Exploring mutations in a minibinder against a VapC family toxin

The target is a VapC family toxin from a type II toxin-antitoxin system of Algoriphagus.

Target sequence: MRIFFDVNTILDFFLERSPNQSVVNSLFEKLDQGKITGFITISVIQTCSYYLAQAKGTQVTKEIVGIICRKFQLIEGTKMDVMSAVESSHDDIEDAIHFFTCLSNGIQ

Starting binder sequence: SPSSFVILNERTLNLLISPIEKFKGVDASEDEADEALFLTLESQAQNPEPNERSVVEYLAENADKSPAARKLLAALRASQ

All structures and outcomes here are computed predictions, not laboratory measurements.

Is the binder with I to E at position 17 predicted to bind more strongly than the starting design? Result: No, about equally. The isoleucine, in the binder's first helix, rests against target N20 and V23, whereas glutamate only grazes them. Binder L8 and L41 pick up contacts that may compensate. The starting design remains the best design so far.

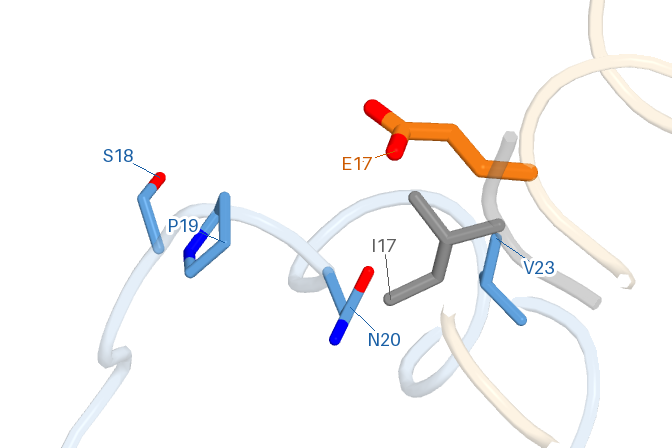
I to E at position 17 near target N20 and V23, with the old side chain gray, the new one orange and target residues blue. These views use one predicted model apiece and draw its polar contacts as dashes; the text goes by what most predictions agree on, which may be fewer bonds.

If I to Y at position 7, K to M at position 24 and E to N at position 42 were adopted, would they be worth keeping? Result: No, predicted binding declines. On the binder's strand, tyrosine keeps target F4 and F99, trades C102 for H98 and hydrogen bonds to D95. However, methionine loses the lysine's hydrogen bond to target S22, and asparagine largely lets go of target M1. Any of the mutations could be responsible.

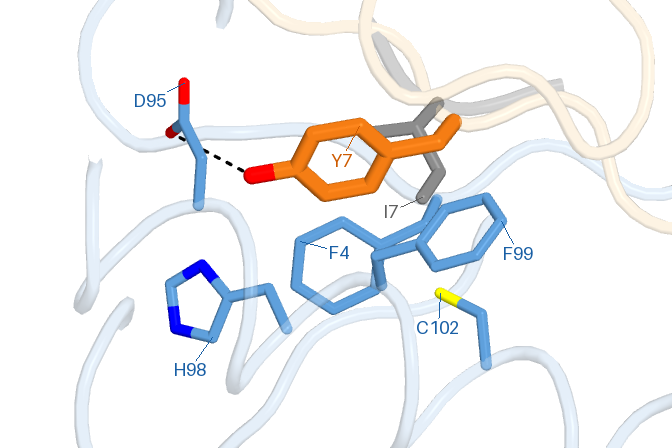
I to Y at position 7, with target F4, D95, H98, F99 and C102.

Should L to R at position 16, I to V at position 17 and L to I at position 37 be carried forward? Result: No; they seem to undermine predicted binding badly. Binder L16 lies against target V23 and L27, a greasy patch that arginine abandons. Valine keeps target V23 but loses N20, and isoleucine leaves target K30. Losing hydrophobic cover from both helices probably adds up.

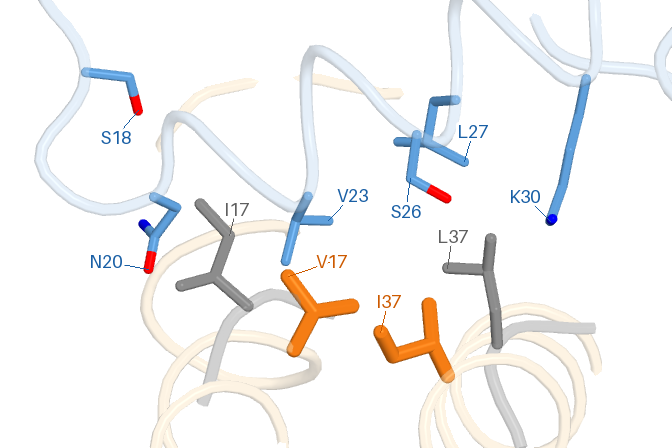
L to I at position 37 and I to V at position 17, with target N20, V23, L27 and K30.

Does the mutant with S to R at position 3, L to R at position 8 and L to M at position 41 hold the target more tightly? Result: Seemingly not; its modelled grip loosens greatly. Binder L8 normally nestles against target I3, F5 and L27 while its backbone pairs with F4 and D6. Arginine does neither, the binder shifts, and binder V6 loses its backbone bonds too. Although R3 finds a backbone bond to target R2 and M41 retains the leucine's contacts, a charge at the nonpolar position 8 is a plausible culprit.

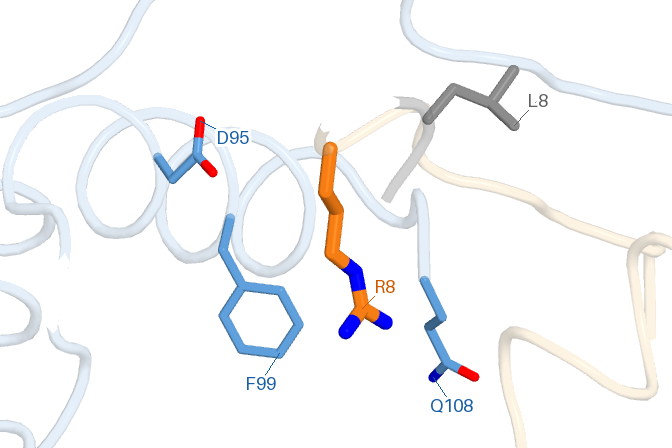
L to R at position 8 near target D95, F99 and Q108, with the old binder laid onto the new pose.

Is the mutant with S to D at position 4, E to R at position 10 and E to D at position 32 a stronger predicted binder? Result: No, it is roughly equivalent and is not kept. Positions 4 and 32 have little or no target contact either way. The arginine reaches target N8 and forms a salt bridge with D12, but repulsion from nearby target R17 may cancel the gain.

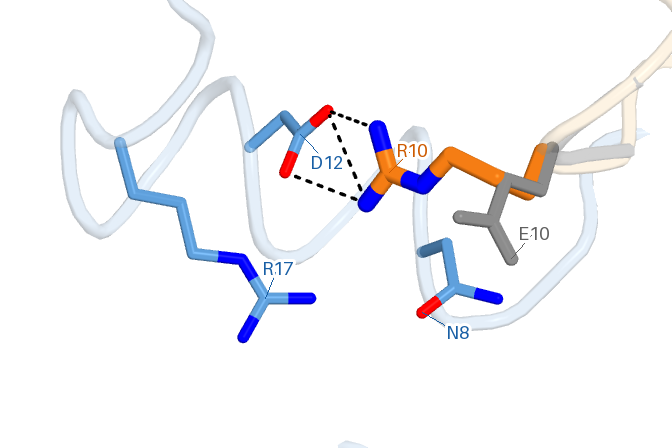
E to R at position 10, with target N8, D12 and R17.

Would F to V at position 5, N to R at position 9 and D to Q at position 34 be worth adopting? Result: No, predicted binding falls sharply. Valine keeps target C102 and I107 and exchanges R2 for I3. Arginine leaves target D6 for a salt bridge with D95. Glutamine hydrogen bonds to target K35 but, being neutral, gives up the aspartate's salt bridges to K30 and K35, which may be costly.

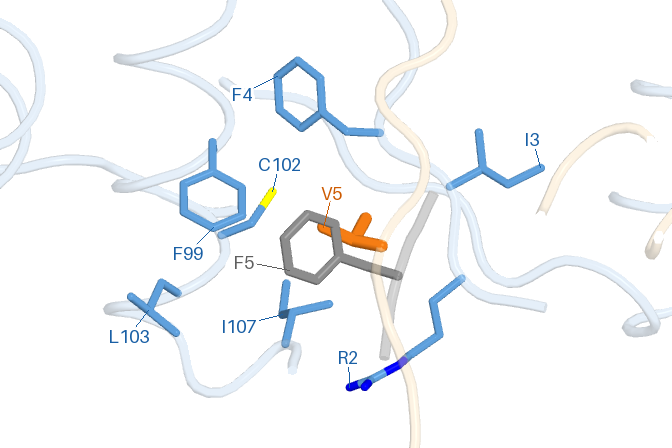
F to V at position 5, with target R2, I3, C102 and I107.

Should P to A at position 2, L to I at position 8 and D to N at position 34 go forward? Result: No; they seem to weaken predicted binding. Position 2 stays clear of the target. Isoleucine preserves the strand pairing and touches target I3 and T9, but misses F5 and L27. Asparagine swaps the salt bridges for a hydrogen bond to target K30. Either loss could explain the decline.

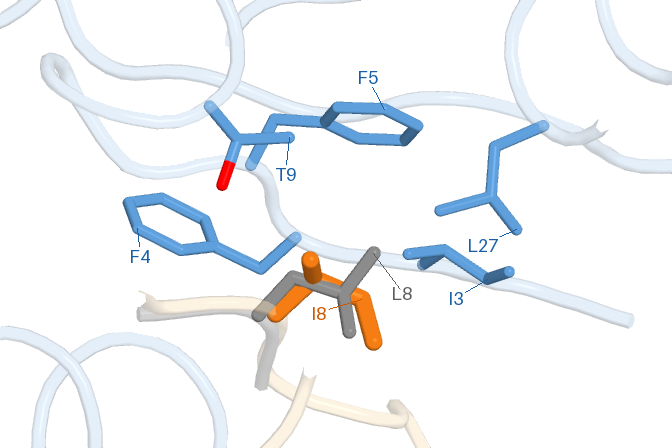
L to I at position 8, with target I3, F5, T9 and L27.

Does L to P at position 8 alone tighten the binder's hold? Result: Seemingly not; the predicted hold is far weaker, and no reliable bound arrangement emerges. Proline has no backbone NH to donate and fits strands poorly, so it probably disrupts the leucine's pairing with target F4 and D6.

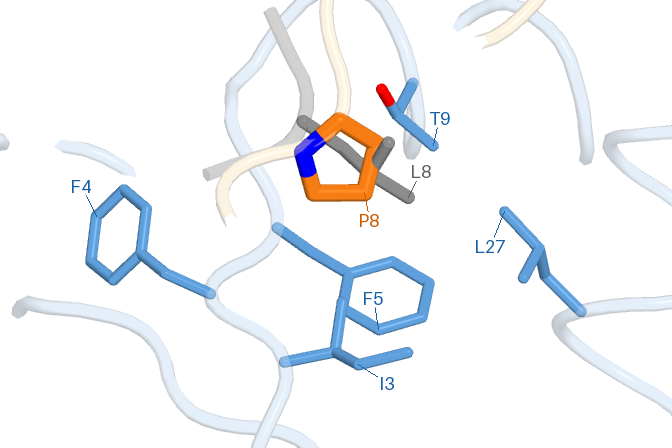
L to P at position 8, with target I3, F4, F5 and L27.

Is the mutant with F to W at position 5, L to P at position 8 and E to Y at position 21 predicted to bind more strongly? Result: No, far more weakly, with no trustworthy placement on the target. The proline does this much on its own, so we learn little about the larger aromatic ring at 5, or about position 21, which hardly reaches target N20.

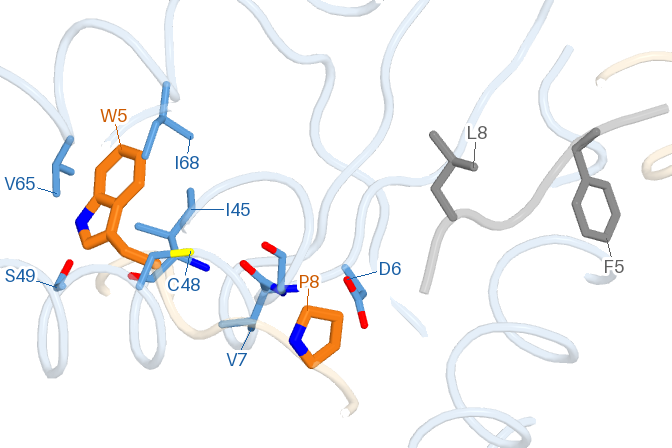
F to W at position 5 and L to P at position 8, laid onto the earlier design's pose, with target D6, V7, N8 and I45.

If K to R at position 24 were adopted, would it be worth keeping? Result: Not especially; predicted binding barely changes, so lysine stays. Arginine retains the charge but only brushes target S22, suggesting that the lysine's hydrogen bond there contributes little.

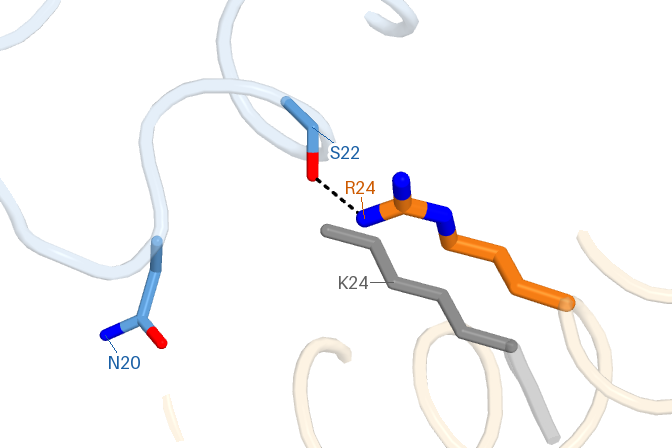
K to R at position 24, with target N20 and S22.

Should L to S at position 41 be carried forward? Result: No; it seems to damage predicted binding severely, leaving the binder's placement uncertain. From the second helix, this leucine covers target M1 and I3. Serine is probably too small and polar to take over that job.

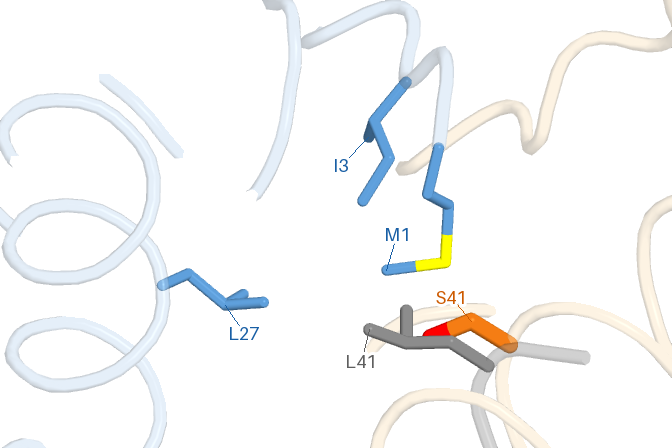
L to S at position 41, with target M1, I3 and L27.

Does the mutant with F to Y at position 5, L to N at position 13 and D to V at position 34 grip more tightly? Result: Seemingly not; its predicted grip is much looser, and no dependable complex forms. The mutations add a hydroxyl near target C102 and I107, put a polar group where leucine meets target T9, and remove the charge facing target K30 and K35. Their effects cannot be separated.

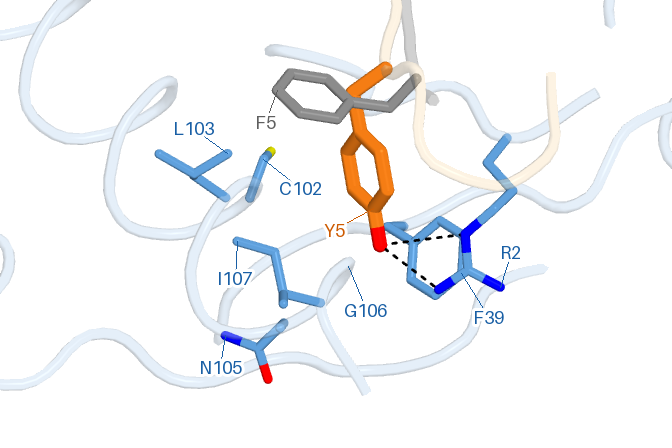
F to Y at position 5, with target R2, C102 and I107.

Is the mutant with L to N at position 8 a stronger predicted binder? Result: No, weaker. Asparagine keeps the backbone bonds to target F4 and D6 but loses the side-chain contacts with I3, F5 and L27. Binder K24 also releases target S22. The leucine's hydrophobic bulk thus appears to matter in addition to its backbone.

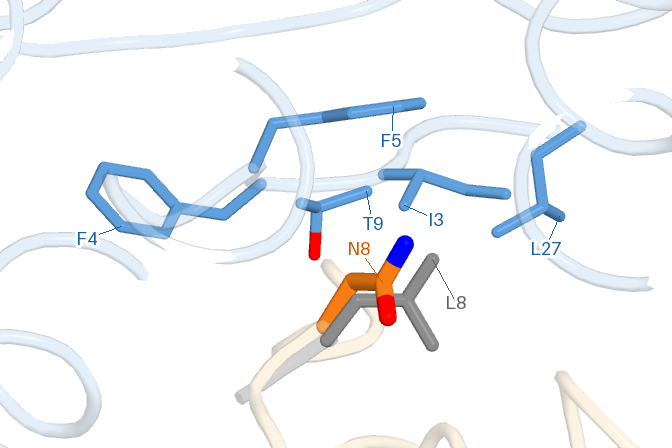
L to N at position 8, with target I3, F4, F5 and L27.

Would L to P at position 37 be worth adopting? Result: No, predicted binding drops steeply, and the binder finds no convincing position. The leucine leans on target K30. Proline probably distorts the second helix, which also carries the binder's D34, F38 and L41.

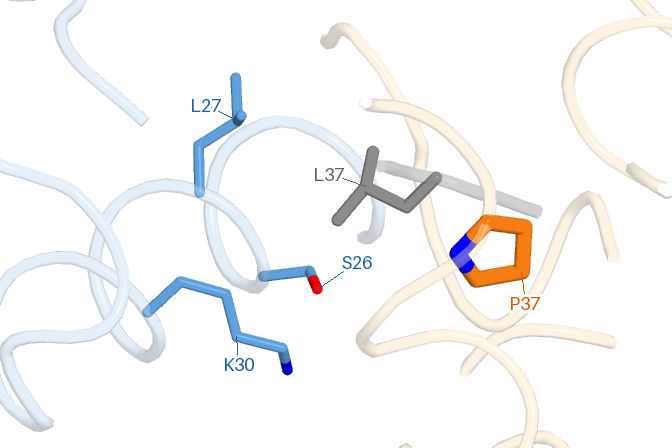
L to P at position 37, laid onto the earlier design's pose, with target S26, L27 and K30.

Should S to R at position 3, I to M at position 7 and L to S at position 41 go forward? Result: No; they seem to undermine predicted binding heavily. Methionine keeps the isoleucine's partners and adds target H98, but arginine loses the hydrogen bond to target G106, and S41 scarcely reaches target M1. Binder L8 also loses its backbone bond to target D6. The serine mutation, very harmful alone, may be explanation enough.

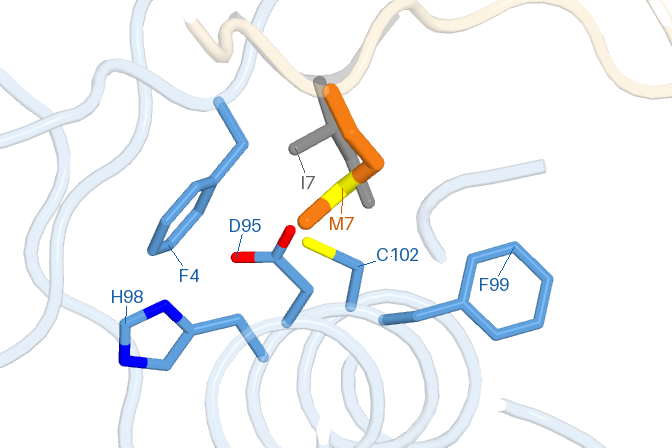
I to M at position 7, with target F4, H98, F99 and C102.

Does D to E at position 34 give a tighter hold on the target? Result: Seemingly yes; predicted binding improves. Glutamate keeps the salt bridges to target K30 and K35 and now lies against K35 as well as K30, while binder L41 gains target L27. The extra methylene probably lets the same charge reach the lysines more comfortably. This mutant becomes the best design so far.

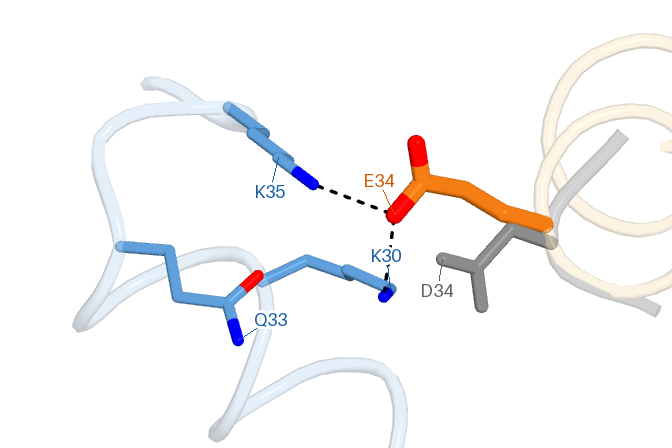
D to E at position 34, with target K30, Q33 and K35.

With E34 in place, is the mutant with I to M at position 17 predicted to bind more strongly? Result: No, more weakly. Both side chains touch target N20 and V23, so the contacts do not explain the difference.

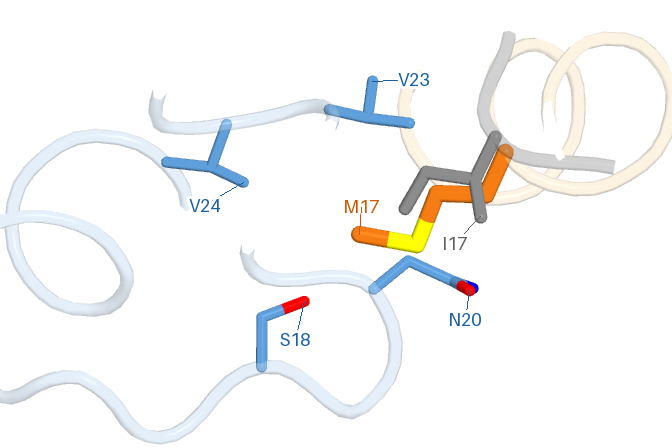
I to M at position 17, with target N20, V23 and V24.

If L to Y at position 13, L to M at position 37 and L to Q at position 41 were adopted, would they be worth keeping? Result: No, predicted binding declines greatly, with no reliable docking. In the best design so far, L13 meets target T9 and V24, L37 meets K30, and L41 meets I3 and L27. Tyrosine may crowd its site, and polar glutamine may repeat serine's problem at 41, but neither is tested alone.

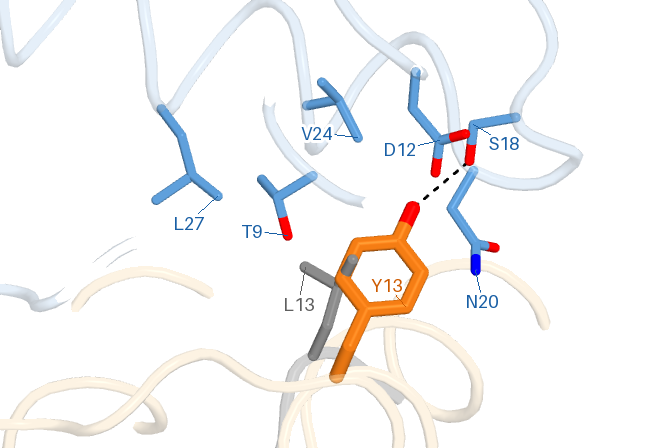
L to Y at position 13, with target T9, D12, V24 and L27.

Should F to V at position 5, I to M at position 20 and L to M at position 37 be carried forward? Result: Yes; together they seem to boost predicted binding. Valine keeps target R2 and C102, trading F39 and G106 for I3 and I107. M20 eases away from target V23, and M37 still rests on target K30. Valine's liking for extended backbones may help beside the strand, but no mutation can be credited individually. V5 and M37 each appear in a much weaker mutant above, a reminder that a poor combination need not condemn every member.

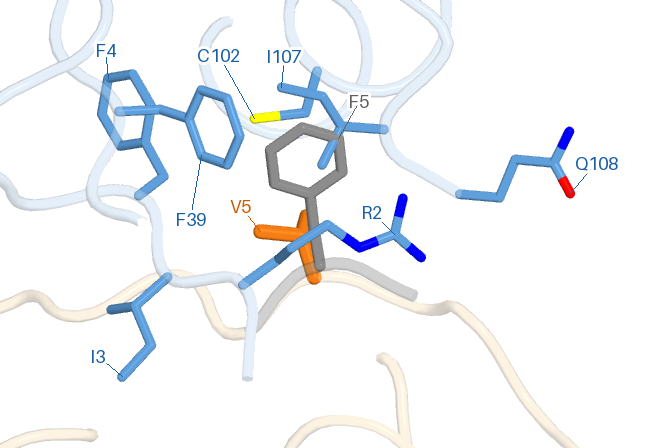
F to V at position 5, with target R2, I3, C102 and I107.

This mutant is the best design overall, combining V5, M20, E34 and M37, and it is predicted to bind far better than the starting design.

Final binder sequence: SPSSVVILNERTLNLLISPMEKFKGVDASEDEAEEAMFLTLESQAQNPEPNERSVVEYLAENADKSPAARKLLAALRASQ

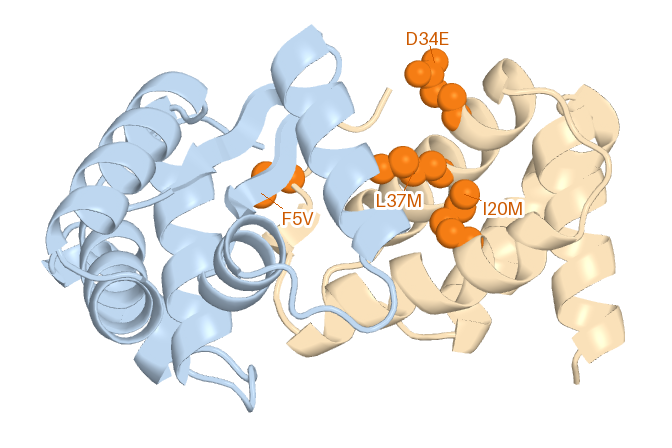
The final complex, with the target pale blue, the binder pale orange and the side chains that differ from the start as orange spheres.

For this target, the predictions favor a binder strand whose positions 6 and 8 pair with the backbone of target R2, F4 and D6. Leucine does best of the residues tried at 8, against target I3 and F5, flanked by nonpolar side chains at 5 and 7. On the helices, they favor leucine at 41 over target M1 and I3, and an acid at 34, preferably glutamate, facing target K30 and K35. The best design also keeps hydrophobic L13, L16 and F38 against the target, though none is tested alone. Position 24 tolerates arginine, and 17 tolerates glutamate but does worse with methionine.

The predictions argue against proline at 8 or 37, polar side chains at 8 or 41 and, less certainly because other mutations always accompany it, loss of the negative charge at 34.